The site on this cupin domain-containing protein from Luteitalea sp. posed a mixed chemical problem. It centered on a β-strand whose backbone offered hydrogen bonds and whose side chains mingled acidic with hydrophobic groups, while arginines and histidines lay nearby. An 80-residue minibinder had to accommodate all of these at once.

Target sequence: MTIIEPYRQFADARGRMLGVINQGQWEEINFVETAAGQVRGGHFHRETRELFLIISGDIRVRIARDGVESQHDFGPGSVFVIEPGEAHWFESLTPCTWINVLSKRIDQASPDIVPVSAAPAA

Starting binder sequence: NLDDPVLRITRDRVDDPKLKARLTAHYKGKTTIFDVYESEDGKEIHVKYKDEVDPLVLRIVALAVKVLLKVGDKPIIFER

Structure prediction before any mutation:
């Protein structure tokens, strides 16, 4: 997993602007709402890279690959990339909204989604 | 389970050389097609669609045009 810093920022009396996505090739974008306490994910992708932008709420992300596990807490404005082969779980600590973008669109007939057998520890 | 988003926008494969792209938006069980064109002078992006759509859909389609098609700072003009 790669945490992305904004490629530009600007702030004045009107508010602020964050440049969050200026690299990569993307084929799908999703707007997602998740209720507090819900967990999404439980899979990895063979070929698909995902970029996430957290808009509101606090989220706990767990990553597992090749026996290496990590946990990260993110808030609004956080940007991160999930690489192919990284199993991931997203726990919404509060009500959350986010955008994710995918390097390959999910083909419902043959989705690039490989479920994992182990659930995240509570 | 594909983690059902509130709004999903995909870039479709297109065979029409006049189309810069076709985006399909799925929102609350409804599918809307957005045809994306570059103006003749290359300075504007035009997005054509036929149905009444929720303002959220239009806002996220504008984001999708910027991110998926990498159109820079060109104005994006929505038309029905």
């Amino acid at each position: 997993m790669t945490i992305i810093e904004p490629y530009r920022q600007f702030a004045d009396a009107r508010g602020r602007m964050l440049g969050v996505i200026n690299q990569g090739q993307w084929e799908e974008i999703n707007f997602v709402e998740t209720a507090a306490g819900q967990v999404r994910g439980g899979h990895f992708h063979r070929e698909t890279r995902e970029l996430f932008l957290i808009i509101s709420g606090d989220i706990r992300v767990r990553i597992a690959r090749d026996g290496v596990e990590s946990q990260h807490d993110f808030g609004p404005g956080s940007v991160f990339v999930i690489e192919p082969g990284e199993a991931h779980w997203f726990e919404s600590l509060t009500p959350c909204t986010w955008i994710n973008v995918l390097s390959k669109r999910i083909d419902q007939a043959s989705p690039d989604i490989v479920p994992v057998s182990a659930a995240p520890a509570a | 389970n594909l983690d059902d988003p509130v709004l999903r926008i995909t870039r479709d494969r297109v065979d029409d050389p006049k189309l810069k792209a076709r985006l399909t938006a799925h929102y609350k069980g409804k599918t809307t097609i957005f045809d994306v064109y570059e103006s003749e002078d290359g300075k504007e992006i035009h997005v054509k669609y036929k149905d009444e759509v929720d303002p959220l859909v239009l806002r996220i389609v504008a984001l999708a045009v910027k991110v998926l098609l990498k159109v820079g700072d060109k104005p994006i003009i929505f038309e029905r």

All structures and outcomes described here were predicted by a model, and none was tested experimentally.

In the starting complex, the binder's first strand paired with the target backbone at E27, I29 and F31. Its first helix lay against target I21, W26, I29 and F31, and its N-terminal loop reached target I106 and I113. Each design was made from, and compared with, the best sequence so far, termed the parent sequence.

## Design 1: positions 13 and 68

Once R to A at position 13 and L to K at position 68 were introduced, the predicted interaction weakened greatly. Binder R13 had sat near the like-charged target R105, and L68 had rested against target W26, E27 and I29. The mutant could not be placed reliably, so its contacts were unknown. A charge beside W26 and I29 was a plausible cause, although the mutations were not separated. Both were discarded.

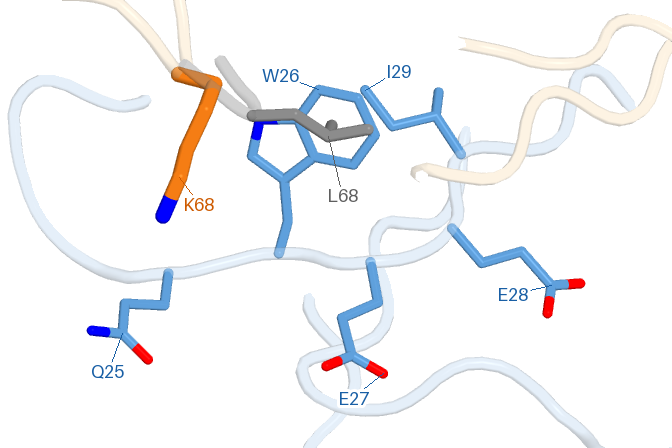
L to K at position 68 beside target W26, E27 and I29, with the old side chain gray, the new one orange and target residues blue. Only one of the repeated predictions is pictured each time, with dashes for its possible hydrogen bonds; the text follows the consensus of the predictions, so the two can differ.

## Design 2: position 2

With L to H at position 2, the binder was predicted to perform like the parent sequence. The loop leucine had contacted target I106 and I113, whereas the more polar histidine only grazed target H43. The model apparently tolerated losing this hydrophobic contact, and leucine was retained.

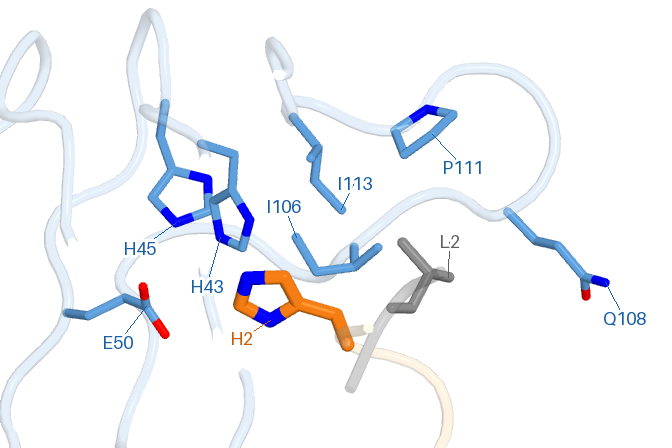
L to H at position 2, with target H43, H45, I106 and I113.

## Design 3: positions 2, 9 and 10

After L to F at position 2, I to V at position 9 and T to V at position 10, modelled binding improved. Binder F2 left target I106 and I113 for R40 and G41, forming a backbone hydrogen bond to R40. V9 kept its backbone pairing with target I29 but lost the side-chain contact. V10, a nonpolar counterpart of threonine, still lay against target E28 and R105. No single mutation could be credited, and all three entered the parent sequence.

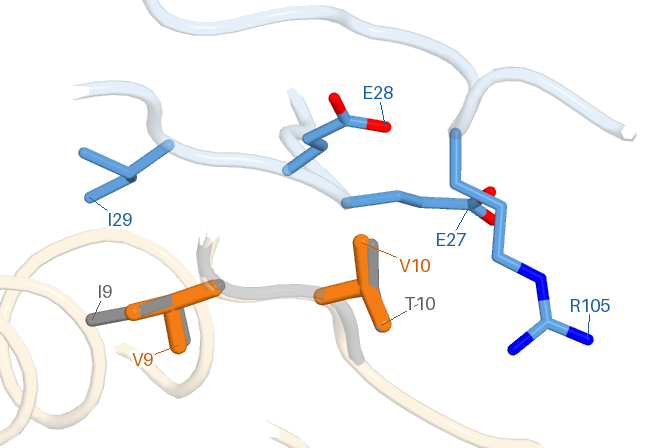
I to V at position 9 and T to V at position 10, with target E28, I29 and R105.

## Design 4: positions 11 and 55

Relative to the parent sequence, R to L at position 11 with P to D at position 55 gave a better predicted binder. L11 preserved the arginine's contact with target E27 and its backbone hydrogen bonds to E27 and R105. Helix position 55 had no persistent target contact before or after, while binder F2 gained one with target E50. These small differences did not clearly explain the gain. Both mutations were carried forward.

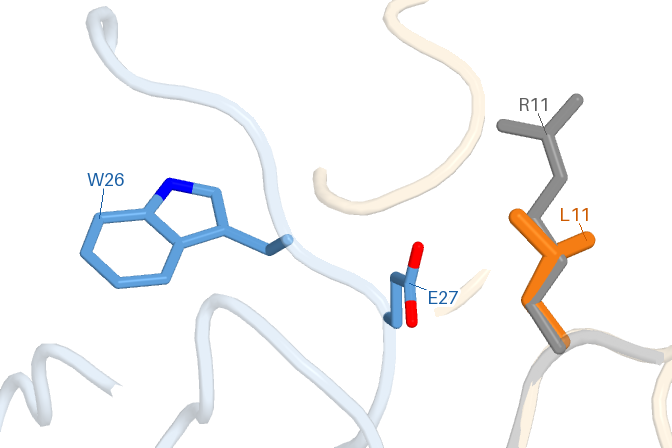
R to L at position 11, with target W26 and E27.

## Design 5: position 70

Once K to H at position 70 was introduced, the computed interaction remained about the same. Both side chains hydrogen-bonded to the backbone of target G24, suggesting that either donor could serve in this loop. Contacts of binder F2 with target E50 and binder I60 with target F31 lapsed without evident cost. The parent sequence kept lysine.

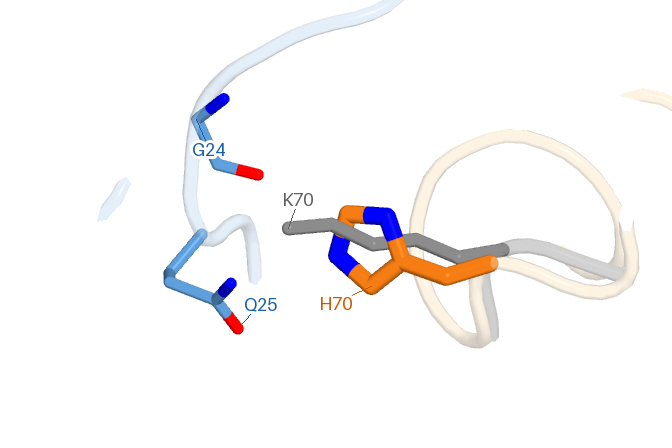
K to H at position 70, with target G24 and Q25.

## Design 6: position 7

With L to V at position 7, the binder outperformed the parent sequence in the prediction. Both residues paired with target F31 through the backbone. Elsewhere, binder L68 gained contact with target E28, and F2 lost target E50. Because β-branched residues favor extended conformations, valine may have steadied the pairing strand. This design became the parent sequence.

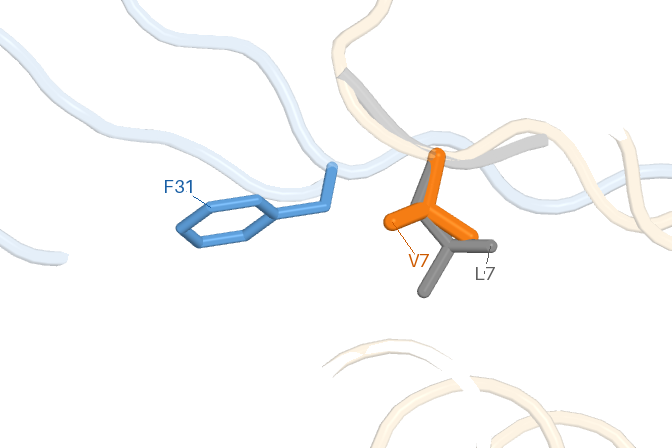
L to V at position 7, with target F31.

## Design 7: positions 8, 64 and 68

After R to F at position 8, A to F at position 64 and L to Y at position 68, modelled binding declined. Binder R8 had formed a salt bridge with target E28 and a hydrogen bond to the I106 backbone; F8 could form neither and retained only contact with N30. F64 spread across target W26 to I29, where alanine had just brushed I29, while Y68 was left skimming W26. Lost polar bonds or crowding between the new rings could have been responsible. None was kept.

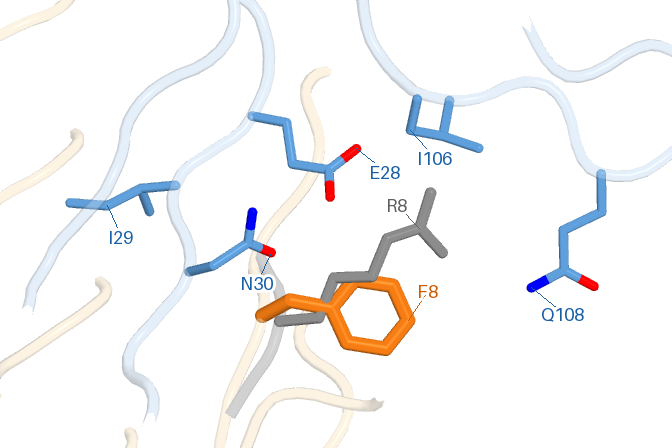
R to F at position 8, with target E28, N30 and I106.

## Design 8: positions 10 and 70

Relative to the parent sequence, V to L at position 10 with K to H at position 70 gave an equivalent predicted binder. L10 lay against target E28 and R105 as valine had, and H70 again bonded to the target G24 backbone. The larger side chain at position 10 found no new partner, and neither mutation was adopted.

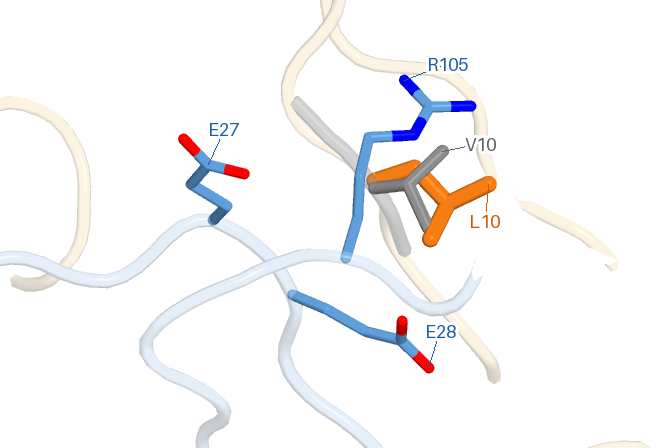
V to L at position 10, with target E28 and R105.

## Design 9: positions 2, 6 and 68

Once F to L at position 2, V to A at position 6 and L to N at position 68 were introduced, the predicted interaction weakened sharply. Binder F2 had by then settled against target H43, H45, I106 and I113, whereas L2 made only a backbone hydrogen bond to R40. A6 stayed paired with target F31 but lost E33. Polar N68 retained only W26 from the target's W26 to I29 stretch. Reduced hydrophobic coverage probably contributed, though no position could be singled out. The parent sequence stood.

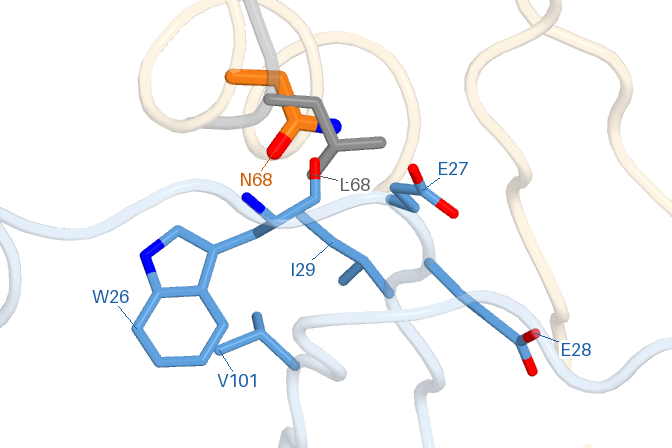
L to N at position 68, with target W26, E27, E28 and I29.

## Design 10: positions 12 and 68

With D to Q at position 12 and L to M at position 68, the binder was predicted to match the parent sequence. Neutral Q12 gave up the salt bridge with target R105, and binder R13 moved near that like charge. M68, flexible and hydrophobic, reproduced the leucine's contacts with target W26 to I29. The salt bridge thus appeared dispensable in this setting. Neither mutation was carried forward.

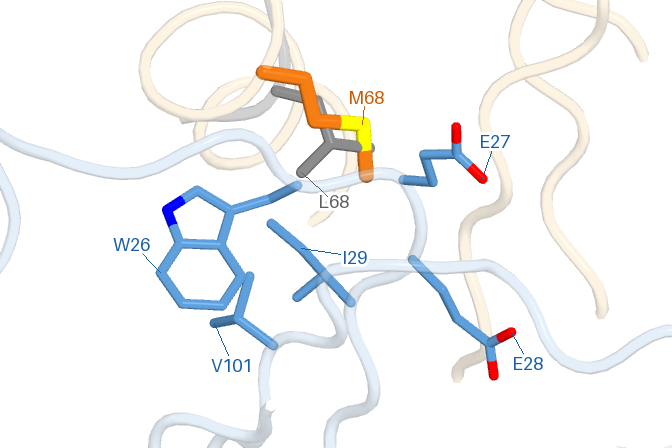
L to M at position 68, with target W26, E27, E28 and I29.

## Design 11: positions 11 and 56

After L to E at position 11 and L to K at position 56, modelled binding fell. E11 kept the backbone hydrogen bonds but lost side-chain contact with target E27, possibly through repulsion between carboxylates. K56 still touched target F31, but brought a charge to a spot that leucine had covered. Binder L68 also lost target I29, while K70 gained a hydrogen bond to target Q25. Either new charge could have caused the decline, and both were dropped.

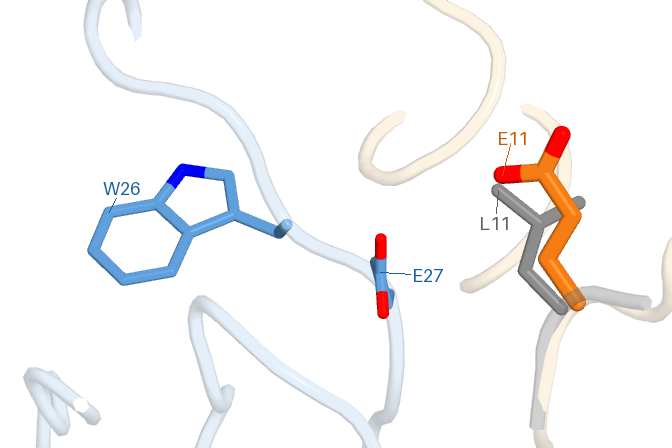
L to E at position 11, with target W26 and E27.

## Design 12: position 56

Relative to the parent sequence, L to M at position 56 left an equivalent predicted binder. Methionine lay against target F31 as leucine had, consistent with the ring accepting either hydrophobic partner. Binder F2 lost target H43 with no apparent penalty. Leucine was retained.

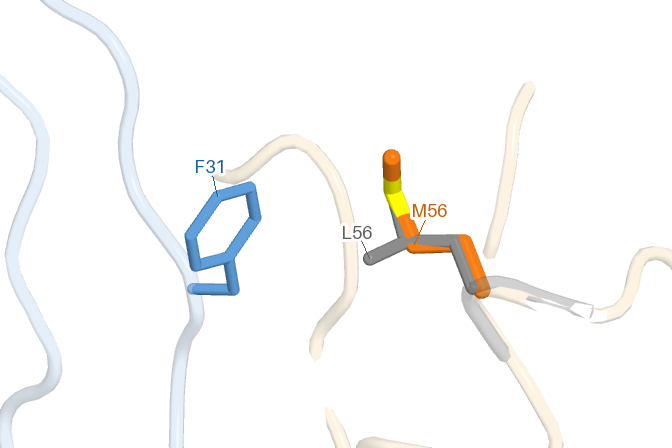
L to M at position 56, with target F31.

## Design 13: positions 2, 8 and 13

Once F to I at position 2, R to L at position 8 and R to E at position 13 were introduced, the computed interaction weakened. I2 made no lasting target contact. L8 still touched target E28 but lost the salt bridge, the N30 contact and the hydrogen bond to I106. Binder R13 had been forming a salt bridge with target E27, whereas E13 only grazed R105. Removing both arginines probably suited this acidic strand poorly, though the loss of F2 confounded that reading. All three were discarded.

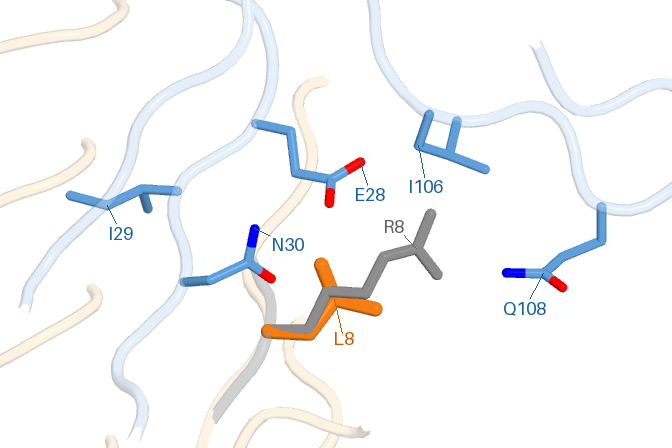
R to L at position 8, with target E28, N30 and I106.

## Design 14: position 7

With V to K at position 7, the binder underperformed the parent sequence in the prediction. Lysine kept the backbone pairing and added both side-chain contact with target F31 and a salt bridge with E33. However, binder V6 lost its backbone hydrogen bond with target F31, P5 lost N30, and F2 lost H43. The long side chain may have disturbed this end of the strand by more than the new ion pair repaid. Valine was retained.

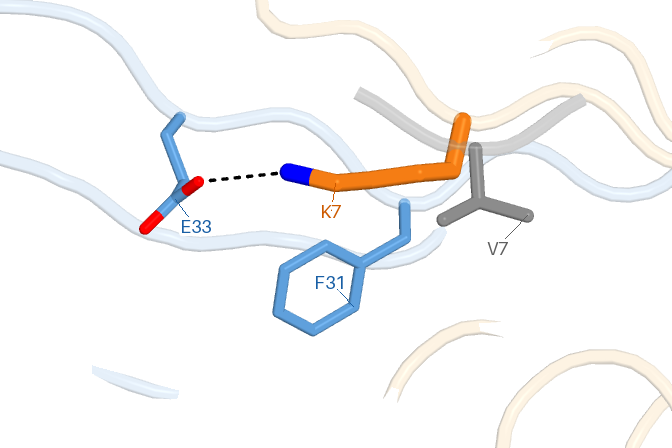
V to K at position 7, with target F31 and E33.

## Design 15: position 4

After D to E at position 4, modelled binding showed no clear change. Both acidic side chains made only marginal contact with target R40, so the extra methylene evidently did not secure a salt bridge from this loop. The parent sequence was unchanged.

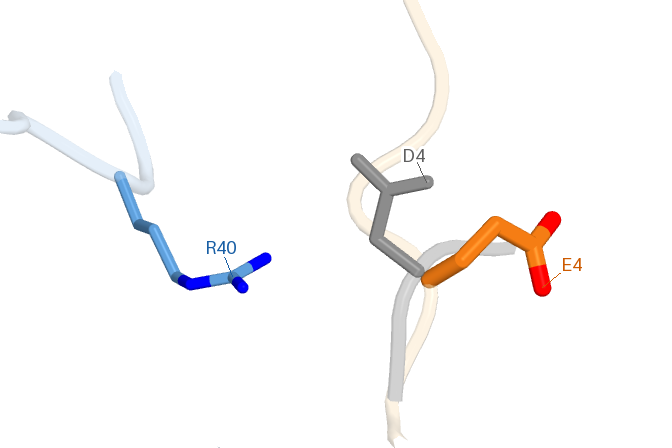
D to E at position 4, with target R40.

## Design 16: positions 5 and 68

Relative to the parent sequence, P to D at position 5 with L to I at position 68 gave a comparable predicted binder. D5 exchanged the proline's contact with target N30 for glancing ones with F31 and E33. I68 remained against target W26 to E28 but lost I29. Binder V6 shifted toward target N30 and V32, losing its backbone bond with F31, so that loss alone was unlikely to explain design 14. Neither mutation was adopted.

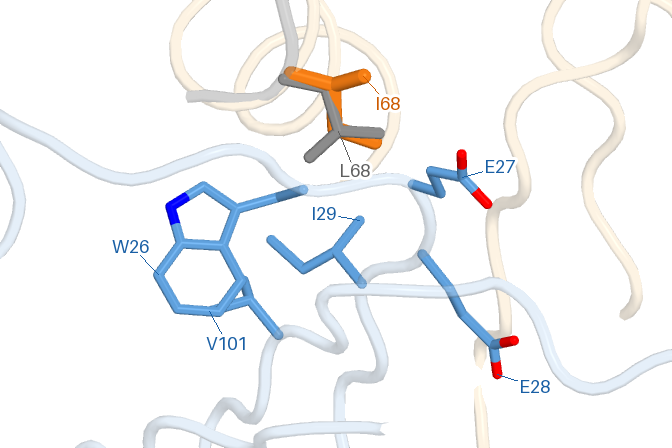
L to I at position 68, with target W26, E27, E28 and I29.

## Design 17: positions 9 and 11

Once V to E at position 9 and L to Y at position 11 were introduced, the predicted interaction weakened greatly. In the parent sequence, V9 had paired with and leaned against target I29, and L11 had done the same with E27. The model found no dependable arrangement for the mutant. A carboxylate beside I29 was a likely liability, but a contribution from the bulky tyrosine could not be excluded. Both were discarded.

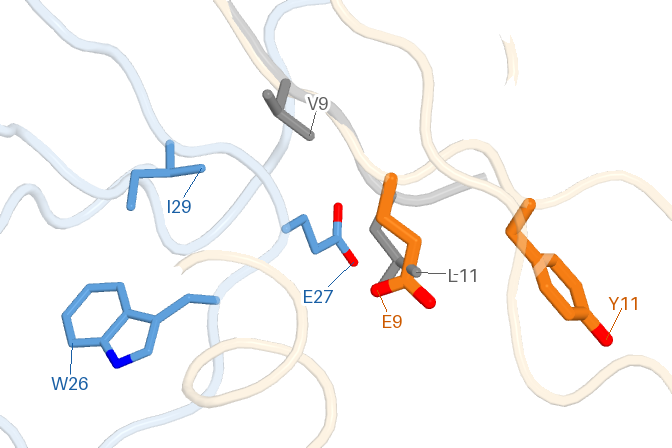
V to E at position 9 and L to Y at position 11, laid onto the earlier design's pose, with target W26, E27 and I29.

## Design 18: position 3

With D to S at position 3, the binder was predicted to perform much like the parent sequence. The aspartate had no persistent target contact at this stage, and serine only brushed target R40. The charge here seemed to contribute little, and the mutation was not kept.

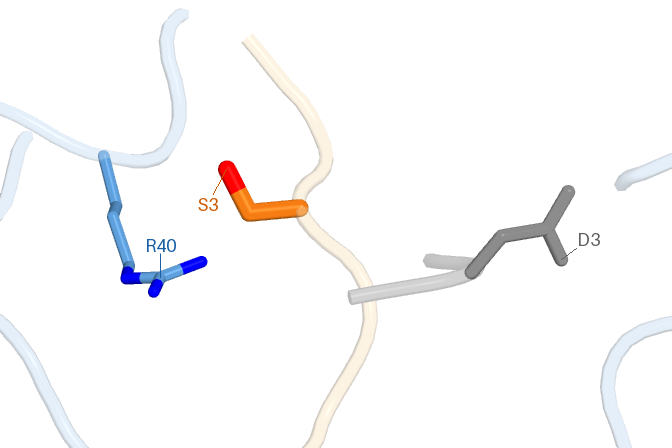
D to S at position 3, with the old binder laid onto the new pose beside target R40.

## Final sequence and site preferences

Design 6 was the best overall, with a confidently modelled interface and far better predicted binding than the start. It carried F2, V7, V9, V10, L11 and D55 in place of the original residues.

Final binder sequence: NFDDPVVRVVLDRVDDPKLKARLTAHYKGKTTIFDVYESEDGKEIHVKYKDEVDDLVLRIVALAVKVLLKVGDKPIIFER

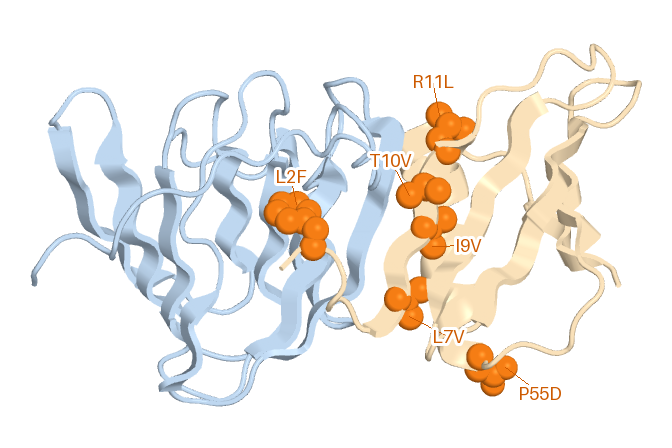
The final complex, with the target pale blue, the binder pale orange and the side chains that differ from the start as orange spheres.

The predictions favored a binder strand, spanning positions 6 to 11, that paired with the target backbone at F31, I29 and E27. Valine was preferred at position 7, the only improvement traced to a single mutation. The best sequence also held aliphatic residues at positions 6, 9, 10 and 11, and R8, which engaged target E28 and the I106 backbone. Both designs lacking R8 fared worse, though each had other mutations.

On the helix, the predictions favored hydrophobic cover: L or M at position 56 against target F31, and L, M or I at position 68 beside W26. I60, L63 and V67 completed that face but were never varied. In the loops, F2 lay against the target's histidines and isoleucines, and K or H at position 70 bonded to the G24 backbone. The acidic residues at positions 3, 4 and 12 tolerated the replacements tried.

The model disfavored lysine at position 7 despite its added salt bridge. On the weaker evidence of combined mutations, it also disfavored acids at positions 9 and 11, lysine at position 56, and charged, polar or bulky aromatic side chains at position 68.